# Substitutions in a nanobody against S-ribosylhomocysteine lyase

A loop cysteine, sitting just ahead of a short strand, was the most distinctive residue of this site on S-ribosylhomocysteine lyase from Helicobacter hepaticus. The site also took in a helix bearing acidic and hydrophobic side chains. All structures and effects on binding here were computed, so treat them as plausible guesses rather than measurements.

Target sequence: MPLLDSFKVDHTKMPAPAVRLAKTMQTPKGDTISVFDLRFTRPNCELLSEKGIHTMEHLIAGFMREHLNNTRVEIIDISPMGCRTGFYMSVVGAPNEYNVKEAWESSMRDVLRICDEKDIPELNIYQCGTAKMHSLKEAQDIAQVVLDKGVSVMNTQELLLKDFA

Starting nanobody (VHH): QVQLQESGGGLVQAGGSLRLSCAASGRVSSRFGYGWYRQAPGKEREFVATINSSGSTNYADSVKGRFTISRDNAKNTVYLQMNSLKPEDTAVYYCAADEIENGYLRLAAEDWDYWGQGTQVTVSS

Computed backbone of the complex, before any changes:
């Protein structure tokens, strides 16, 4: 069974909230694909609630694109991690971690400005797999914590397990 | 200052049920979350269940489907309903409390500020 890149890093050393460039690859035609770890909680110490992370997913899908997409960068997807400690974001392009940090923090400010649960995008049984599993309040409390602590930048090389360094 | 007092422990036969209570007093706020941990002799204290101020929960895999954490905010009390008990559930059960932001669930035992003194649960075969 192949060892995935995420399994080569020591999760006990990850700060949170933090952004990390997890992977870079090139397409056959030379476009760069970048994958970012948007780590919301310290692994094994805390996790996000099911409703909180689900609402956050719906909100940052748009807000991150507003703050990061341009002529050279396009977000492919932002997916919650199964462990509920963060999201992976894949992009076409090569934004640096500080560009991603700024977009993430700006998106958290946008989350705080939402006044009504009806403004959560795709909140219905037709566009959402569990339309009742949402909480604007929890997503906003998560956003406030991210802003209060500030997003740090973490380096994959400093996190590698000894066998892969 | 927050004080936690567990109750409801005792001796029960395998397959039985118990309900633990943890009453919080002192400077308790509506933003408090709670956790249950357990420690068998010679073992480390292990996570059992947690509940935050919005009512979201998380369970250790070993108890999922058998144990239920709940809270009564009017009484500042958290409960652990334990069903289908097994001899390996034998331990001292501890209640923990701290302020936890909505949307977060705490797992690490060392992150909690307040602890009860524990209540013994013994499951006989």
């Amino acid at each position: 069974m192949p060892l995935l890149d995420s399994f080569k890093v020591d999760h006990t050393k990850m700060p949170a909230p933090a952004v990390r460039l997890a992977k870079t690859m090139q397409t056959p035609k030379g476009d760069t694909i970048s994958v970012f770890d948007l780590r919301f909680t310290r692994p094994n110490c805390e996790l996000l609630s099911e409703k909180g992370i689900h609402t956050m997913e719906h909100l940052i899908a748009g807000f991150m694109r507003e703050h990061l997409n341009n002529t050279r960068v396009e977000i492919i997807d932002i997916s919650p991690m199964g462990c509920r400690t963060g999201f992976y974001m894949s992009v076409v392009g090569a934004p640096n971690e500080y560009n991603v940090k700024e977009a993430w923090e700006s998106s958290m400010r946008d989350v705080l400005r939402i006044c009504d649960e009806k403004d959560i995008p795709e909140l219905n049984i037709y566009q959402c797999g569990t339309a009742k599993m949402h909480s604007l309040k929890e997503a906003q409390d998560i956003a406030q914590v991210v802003l209060d602590k500030g997003v740090s930048v973490m380096n994959t090389q400093e996190l590698l397990l000894k066998d892969f360094a | 200052q927050v004080q936690l007092q567990e109750s409801g422990g005792g001796l029960v036969q395998a397959g039985g049920s118990l309900r633990l209570s943890c009453a919080a007093s002192g400077r308790v706020s509506s933003r408090f979350g709670y956790g249950w941990y357990r420690q068998a002799p010679g073992k480390e204290r292990e996570f059992v269940a947690t509940i935050n101020s919005s009512g979201s929960t998380n369970y250790a895999d070993s108890v999922k489907g058998r144990f239920t954490i709940s809270r009564d905010n009017a009484k500042n009390t958290v409960y652990l309903q334990m069903n289908s008990l097994k001899p390996e559930d034998t331990a001292v059960y501890y209640c923990a409390a701290d302020e936890i932001e909505n949307g977060y669930l705490r797992l690490a035992a060392e992150d909690w500020d307040y602890w009860g003194q524990g209540t013994q649960v013994t499951v006989s075969s």

Numbering is sequential along each chain and follows no antibody scheme. In the starting model, the binder's CDR3 formed backbone hydrogen bonds with target C45, L47 and S49, while its CDR2 serines reached target E138 on the helix. Each variant was built on the best design so far, called the baseline.

## G33A

The predicted change in binding for G33A was essentially none. Neither glycine nor alanine at this CDR1 position kept a steady contact with the target. A salt bridge appeared elsewhere, between binder R106 and target E46, but brought no evident advantage, and G33 stayed.

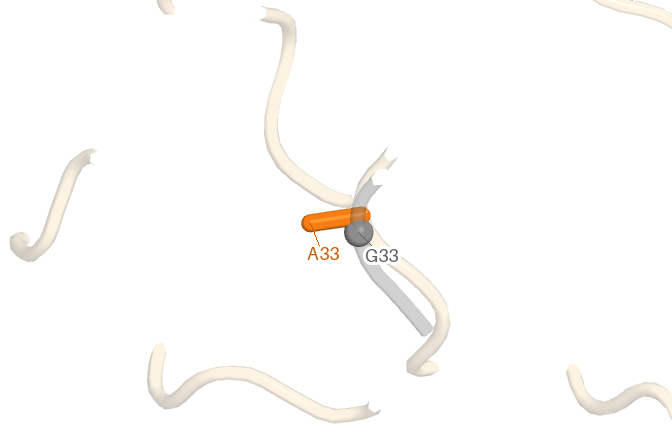
G33A, with the old residue in gray and the new in orange; target residues, otherwise blue, are too distant to be drawn. Each close-up shows one of several predicted models, with close polar atoms joined by dashes; some don't hold up in repeat predictions, and the text doesn't count them.

## A108W

Relative to the baseline, A108W made the predicted interaction weaker. Like alanine, tryptophan at this CDR3 position lay against target C45 and shared a backbone hydrogen bond with it. However, binder L105 lost its packing against target L47, and binder L107 its packing against C45. The bulky indole may have unsettled the loop, and it was not kept.

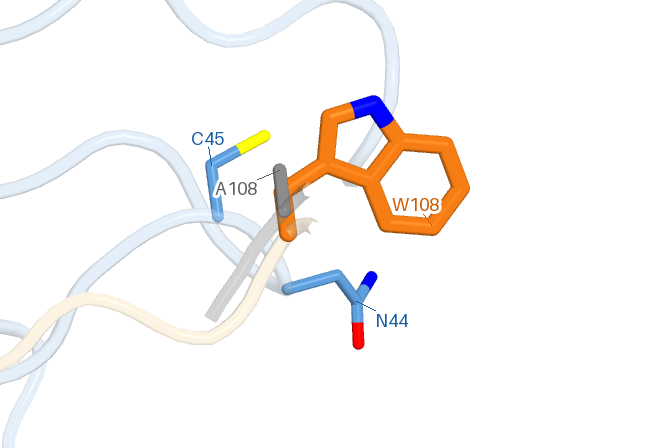
A108W beside target N44 and C45.

## N102R

Bottom line on N102R: predicted binding was about the same. In CDR3, asparagine had touched and hydrogen-bonded to target D141. Arginine formed a salt bridge with D141 but also lay against the like-charged target K137, while binder S54 and N58 lost contacts. Gains and losses may have cancelled, and the baseline stood.

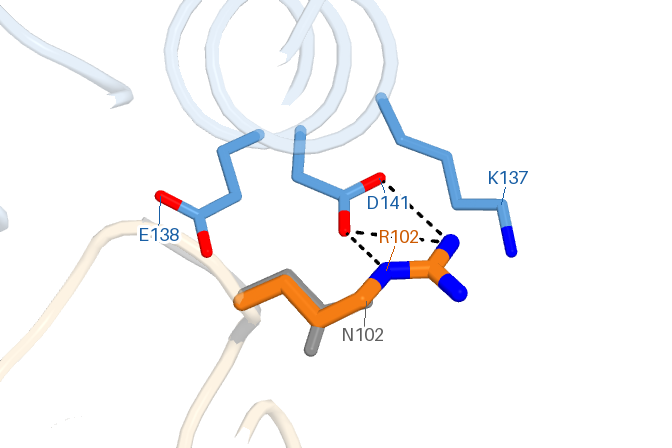
N102R with target K137, E138 and D141.

## N102S

For N102S, the predicted change in binding was an increase. Serine kept the hydrogen bond to target D141 without asparagine's packing against it. A shorter donor perhaps fitted more comfortably beside the helix, although the contacts alone did not explain the gain. N102S entered the baseline.

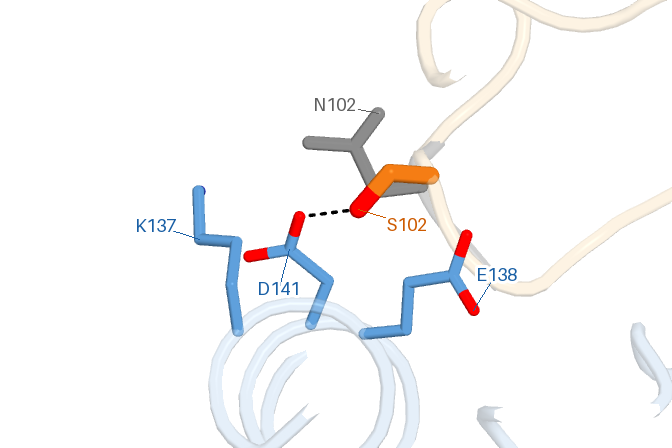
N102S facing target K137, E138 and D141.

## S54Y

Against the new baseline, S54Y made the modelled interaction neither stronger nor weaker. This CDR2 position traded its hydrogen bond to target E138 for packing against K137 and E138, and binder N58 lost its hydrogen bond to target R84. The exchange was apparently even, so serine remained.

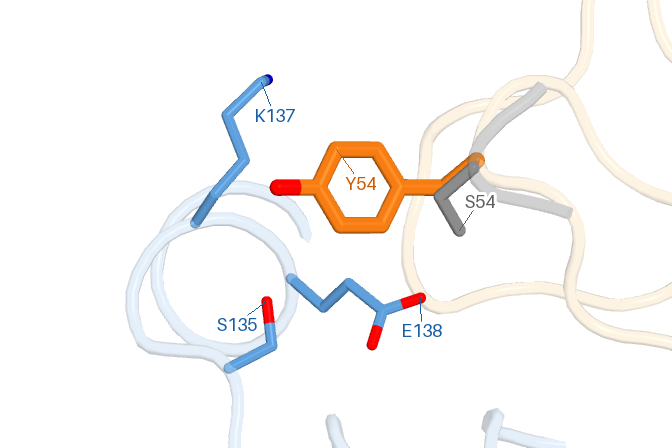
S54Y near target S135, K137 and E138.

## S102H

The bottom line on S102H was poorer predicted binding. Histidine still hydrogen-bonded to target D141, added a bond to it from the backbone, and pressed against K137, E138 and D141. The extra contacts did not explain the loss, though a rigid ring may have sat awkwardly among these charged side chains. S102 was retained.

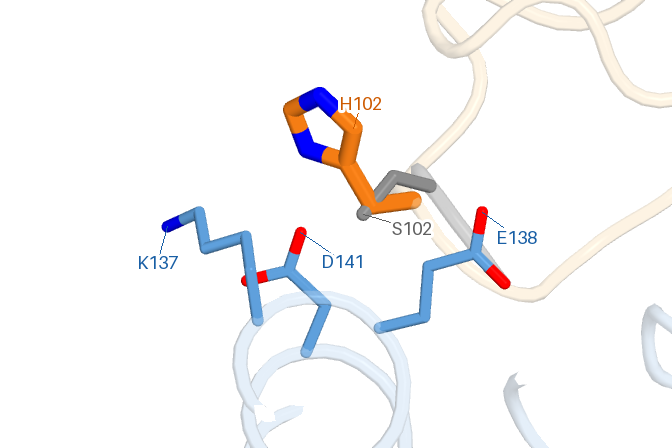
S102H alongside target K137, E138 and D141.

## S54R

The computed change in binding for S54R was a decrease. Arginine replaced serine's hydrogen bond to target E138 with a salt bridge and packed against K137 and E138. Holding a long, positive side chain beside a lysine may have cost more than the bridge returned. The bond from binder N58 to target R84 also went, but that had happened without penalty in S54Y. The variant was dropped.

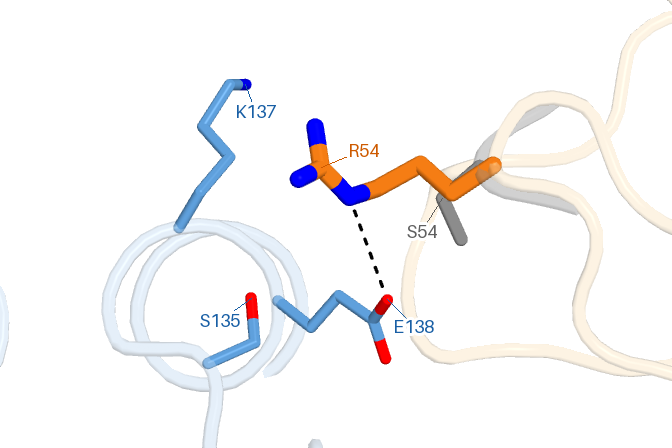
S54R with target S135, K137 and E138.

## E101P

Compared with the baseline, E101P made the predicted interaction stronger. The CDR3 glutamate had rested on target V145 while holding its negative charge close to target D141. Proline kept the V145 contact and removed that repulsion, which probably helped. It may also have stiffened the loop, and this variant could not separate the two effects. E101P joined N102S in the baseline.

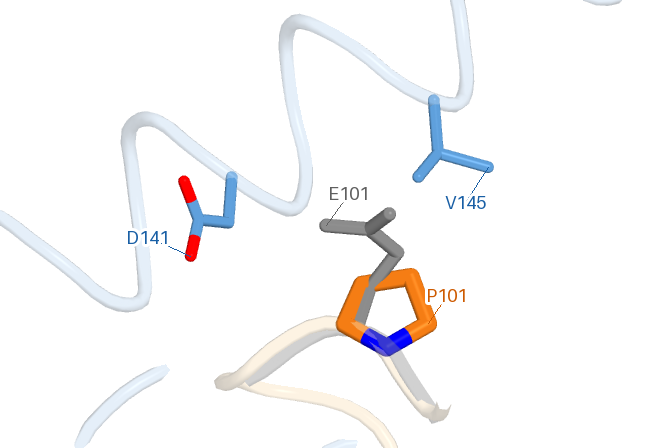
E101P next to target D141 and V145.

## L105Y

Bottom line on L105Y: poorer binding in the model. Tyrosine preserved this CDR3 leucine's backbone bond to target L47 and its packing against L47 and S49, and added a hydrogen bond to target E50. Meanwhile, binder L107 stopped packing against target C45, and binder N58 lost its bond to target R84. The larger ring possibly disturbed the fit along the strand, and leucine stayed.

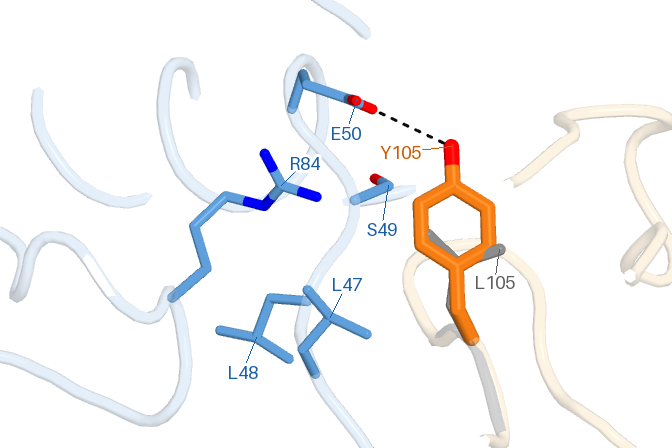
L105Y among target L47, L48, S49, E50 and R84.

## A108F

For A108F, the expected change in binding was negligible. Phenylalanine kept alanine's backbone bond and packing with target C45, while binder N58 and L105 lost their contacts with target R84 and S49, respectively. Unlike tryptophan, it spared the packing of L105 on target L47 and of L107 on C45, which may be why it was tolerated. It was not carried forward.

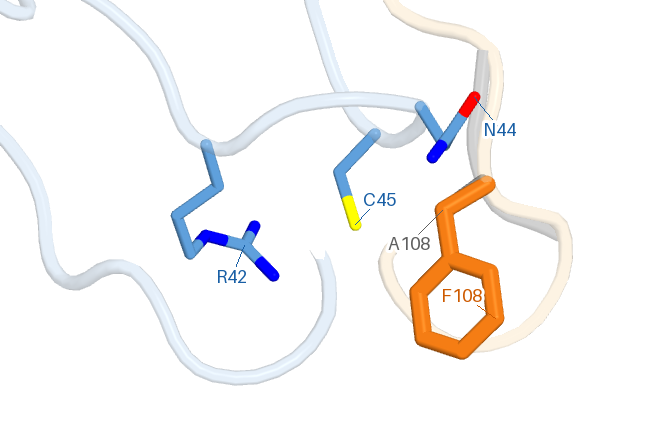
A108F beside target R42, N44 and C45.

## L107Y

Relative to the baseline, L107Y weakened the modelled interaction. This CDR3 leucine had lain across target N44, C45 and L47, with a backbone bond to C45. Tyrosine kept all of that, reached target E46 and hydrogen-bonded to the backbone of N44. Only the bond from binder N58 to target R84 disappeared, as it had in several neutral variants, so the contacts left the decline unexplained. L107 remained.

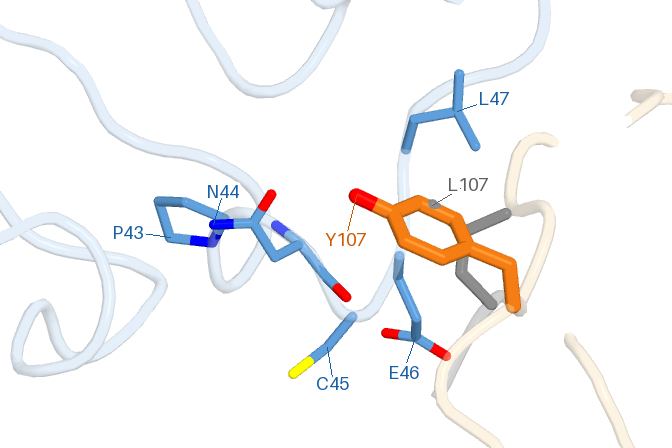
L107Y with target P43, N44, C45, E46 and L47.

## S54L

The upshot of S54L was that predicted binding was unaffected. Leucine gave up serine's hydrogen bond to target E138 and leaned on K137 and E138. As with tyrosine, an uncharged side chain seemed able to make up for the bond through packing, without improving on it. The baseline was unchanged.

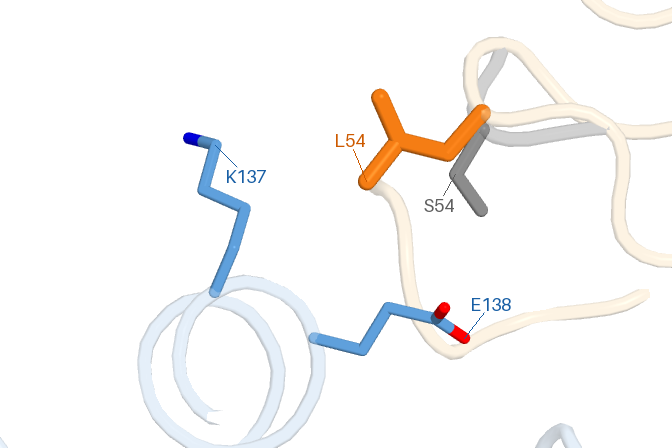
S54L near target K137 and E138.

## S56R

The computed change in binding for S56R was again essentially none. This CDR2 position swapped a hydrogen bond to target E138 for a salt bridge, but brought its positive charge near target K51. Binder S102 gained a hydrogen bond to target K137, binder R31 approached that same like-charged lysine, and binder S54, N58 and L105 each lost a contact. These changes plausibly offset one another, and S56 stayed.

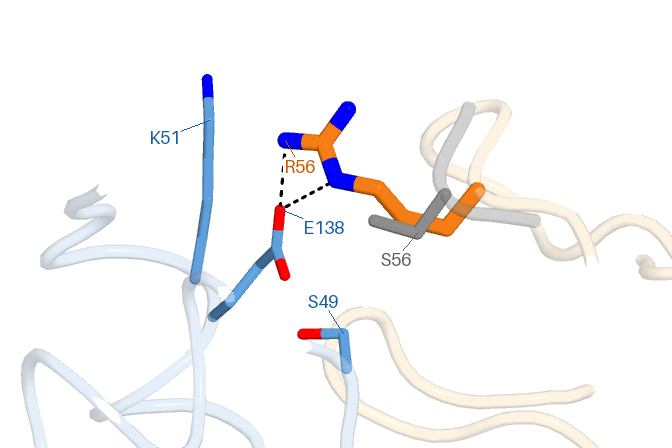
S56R among target S49, K51 and E138.

## D111Y

Against the baseline, D111Y made the predicted interaction slightly stronger. The CDR3 aspartate had formed a salt bridge with target R42, whereas tyrosine settled against target C45 and E46. Salt bridges open to water often contribute little, so covering this surface with a ring may have been worth marginally more. D111Y was kept.

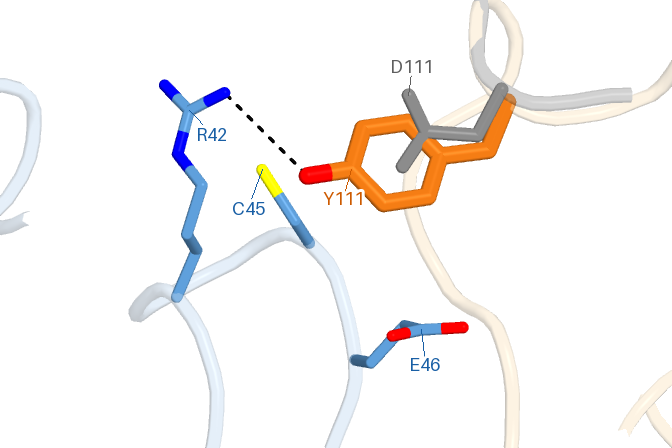
D111Y with target R42, C45 and E46.

## E101P+N102S+D111Y

The best design carried E101P+N102S+D111Y. It was predicted to bind far better than the starting nanobody, and its interface was modelled with confidence.

Final sequence: QVQLQESGGGLVQAGGSLRLSCAASGRVSSRFGYGWYRQAPGKEREFVATINSSGSTNYADSVKGRFTISRDNAKNTVYLQMNSLKPEDTAVYYCAADEIPSGYLRLAAEYWDYWGQGTQVTVSS

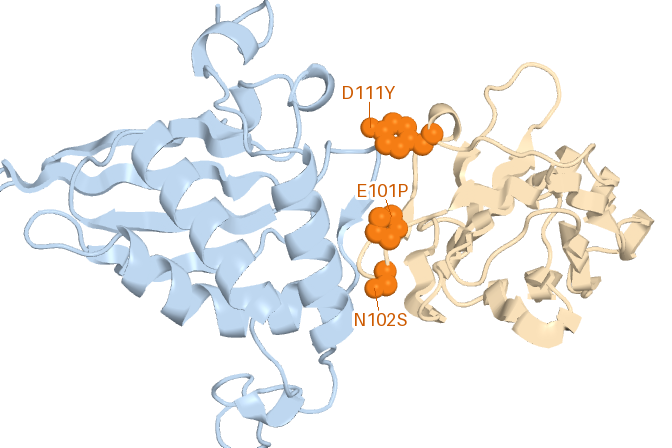
The final complex, with the target in pale blue, the binder in pale orange and the side chains of E101P+N102S+D111Y as orange spheres.

## What this target wanted from a binder

The predictions favored a CDR3 that paired its backbone with the target, from binder G103 to target S49, L105 to L47, and L107 and A108 to C45. Leucine did better than tyrosine at binder 105 and 107. Alanine sufficed at 108, where phenylalanine was tolerated and tryptophan was not. Binder Y104 nestled against target T41, L48, I142 and V145, binder R106 paired with target E46, and binder N58 met target L47 and R84, but none of these was varied.

Facing the helix, the models preferred proline to an acidic residue at binder 101, and a small hydrogen-bond donor at 102, where serine beat asparagine and histidine. Serines at 54 and 56 were enough for target E138, with leucine or tyrosine also acceptable at 54. Near the cysteine, tyrosine at binder 111 held a slight edge over aspartate.

The predictions gave no reason to chase the helix's acids with arginine, since each such salt bridge came with a target lysine nearby and none improved on its baseline. They also disfavored enlarging residues along the paired CDR3 backbone simply to add contacts.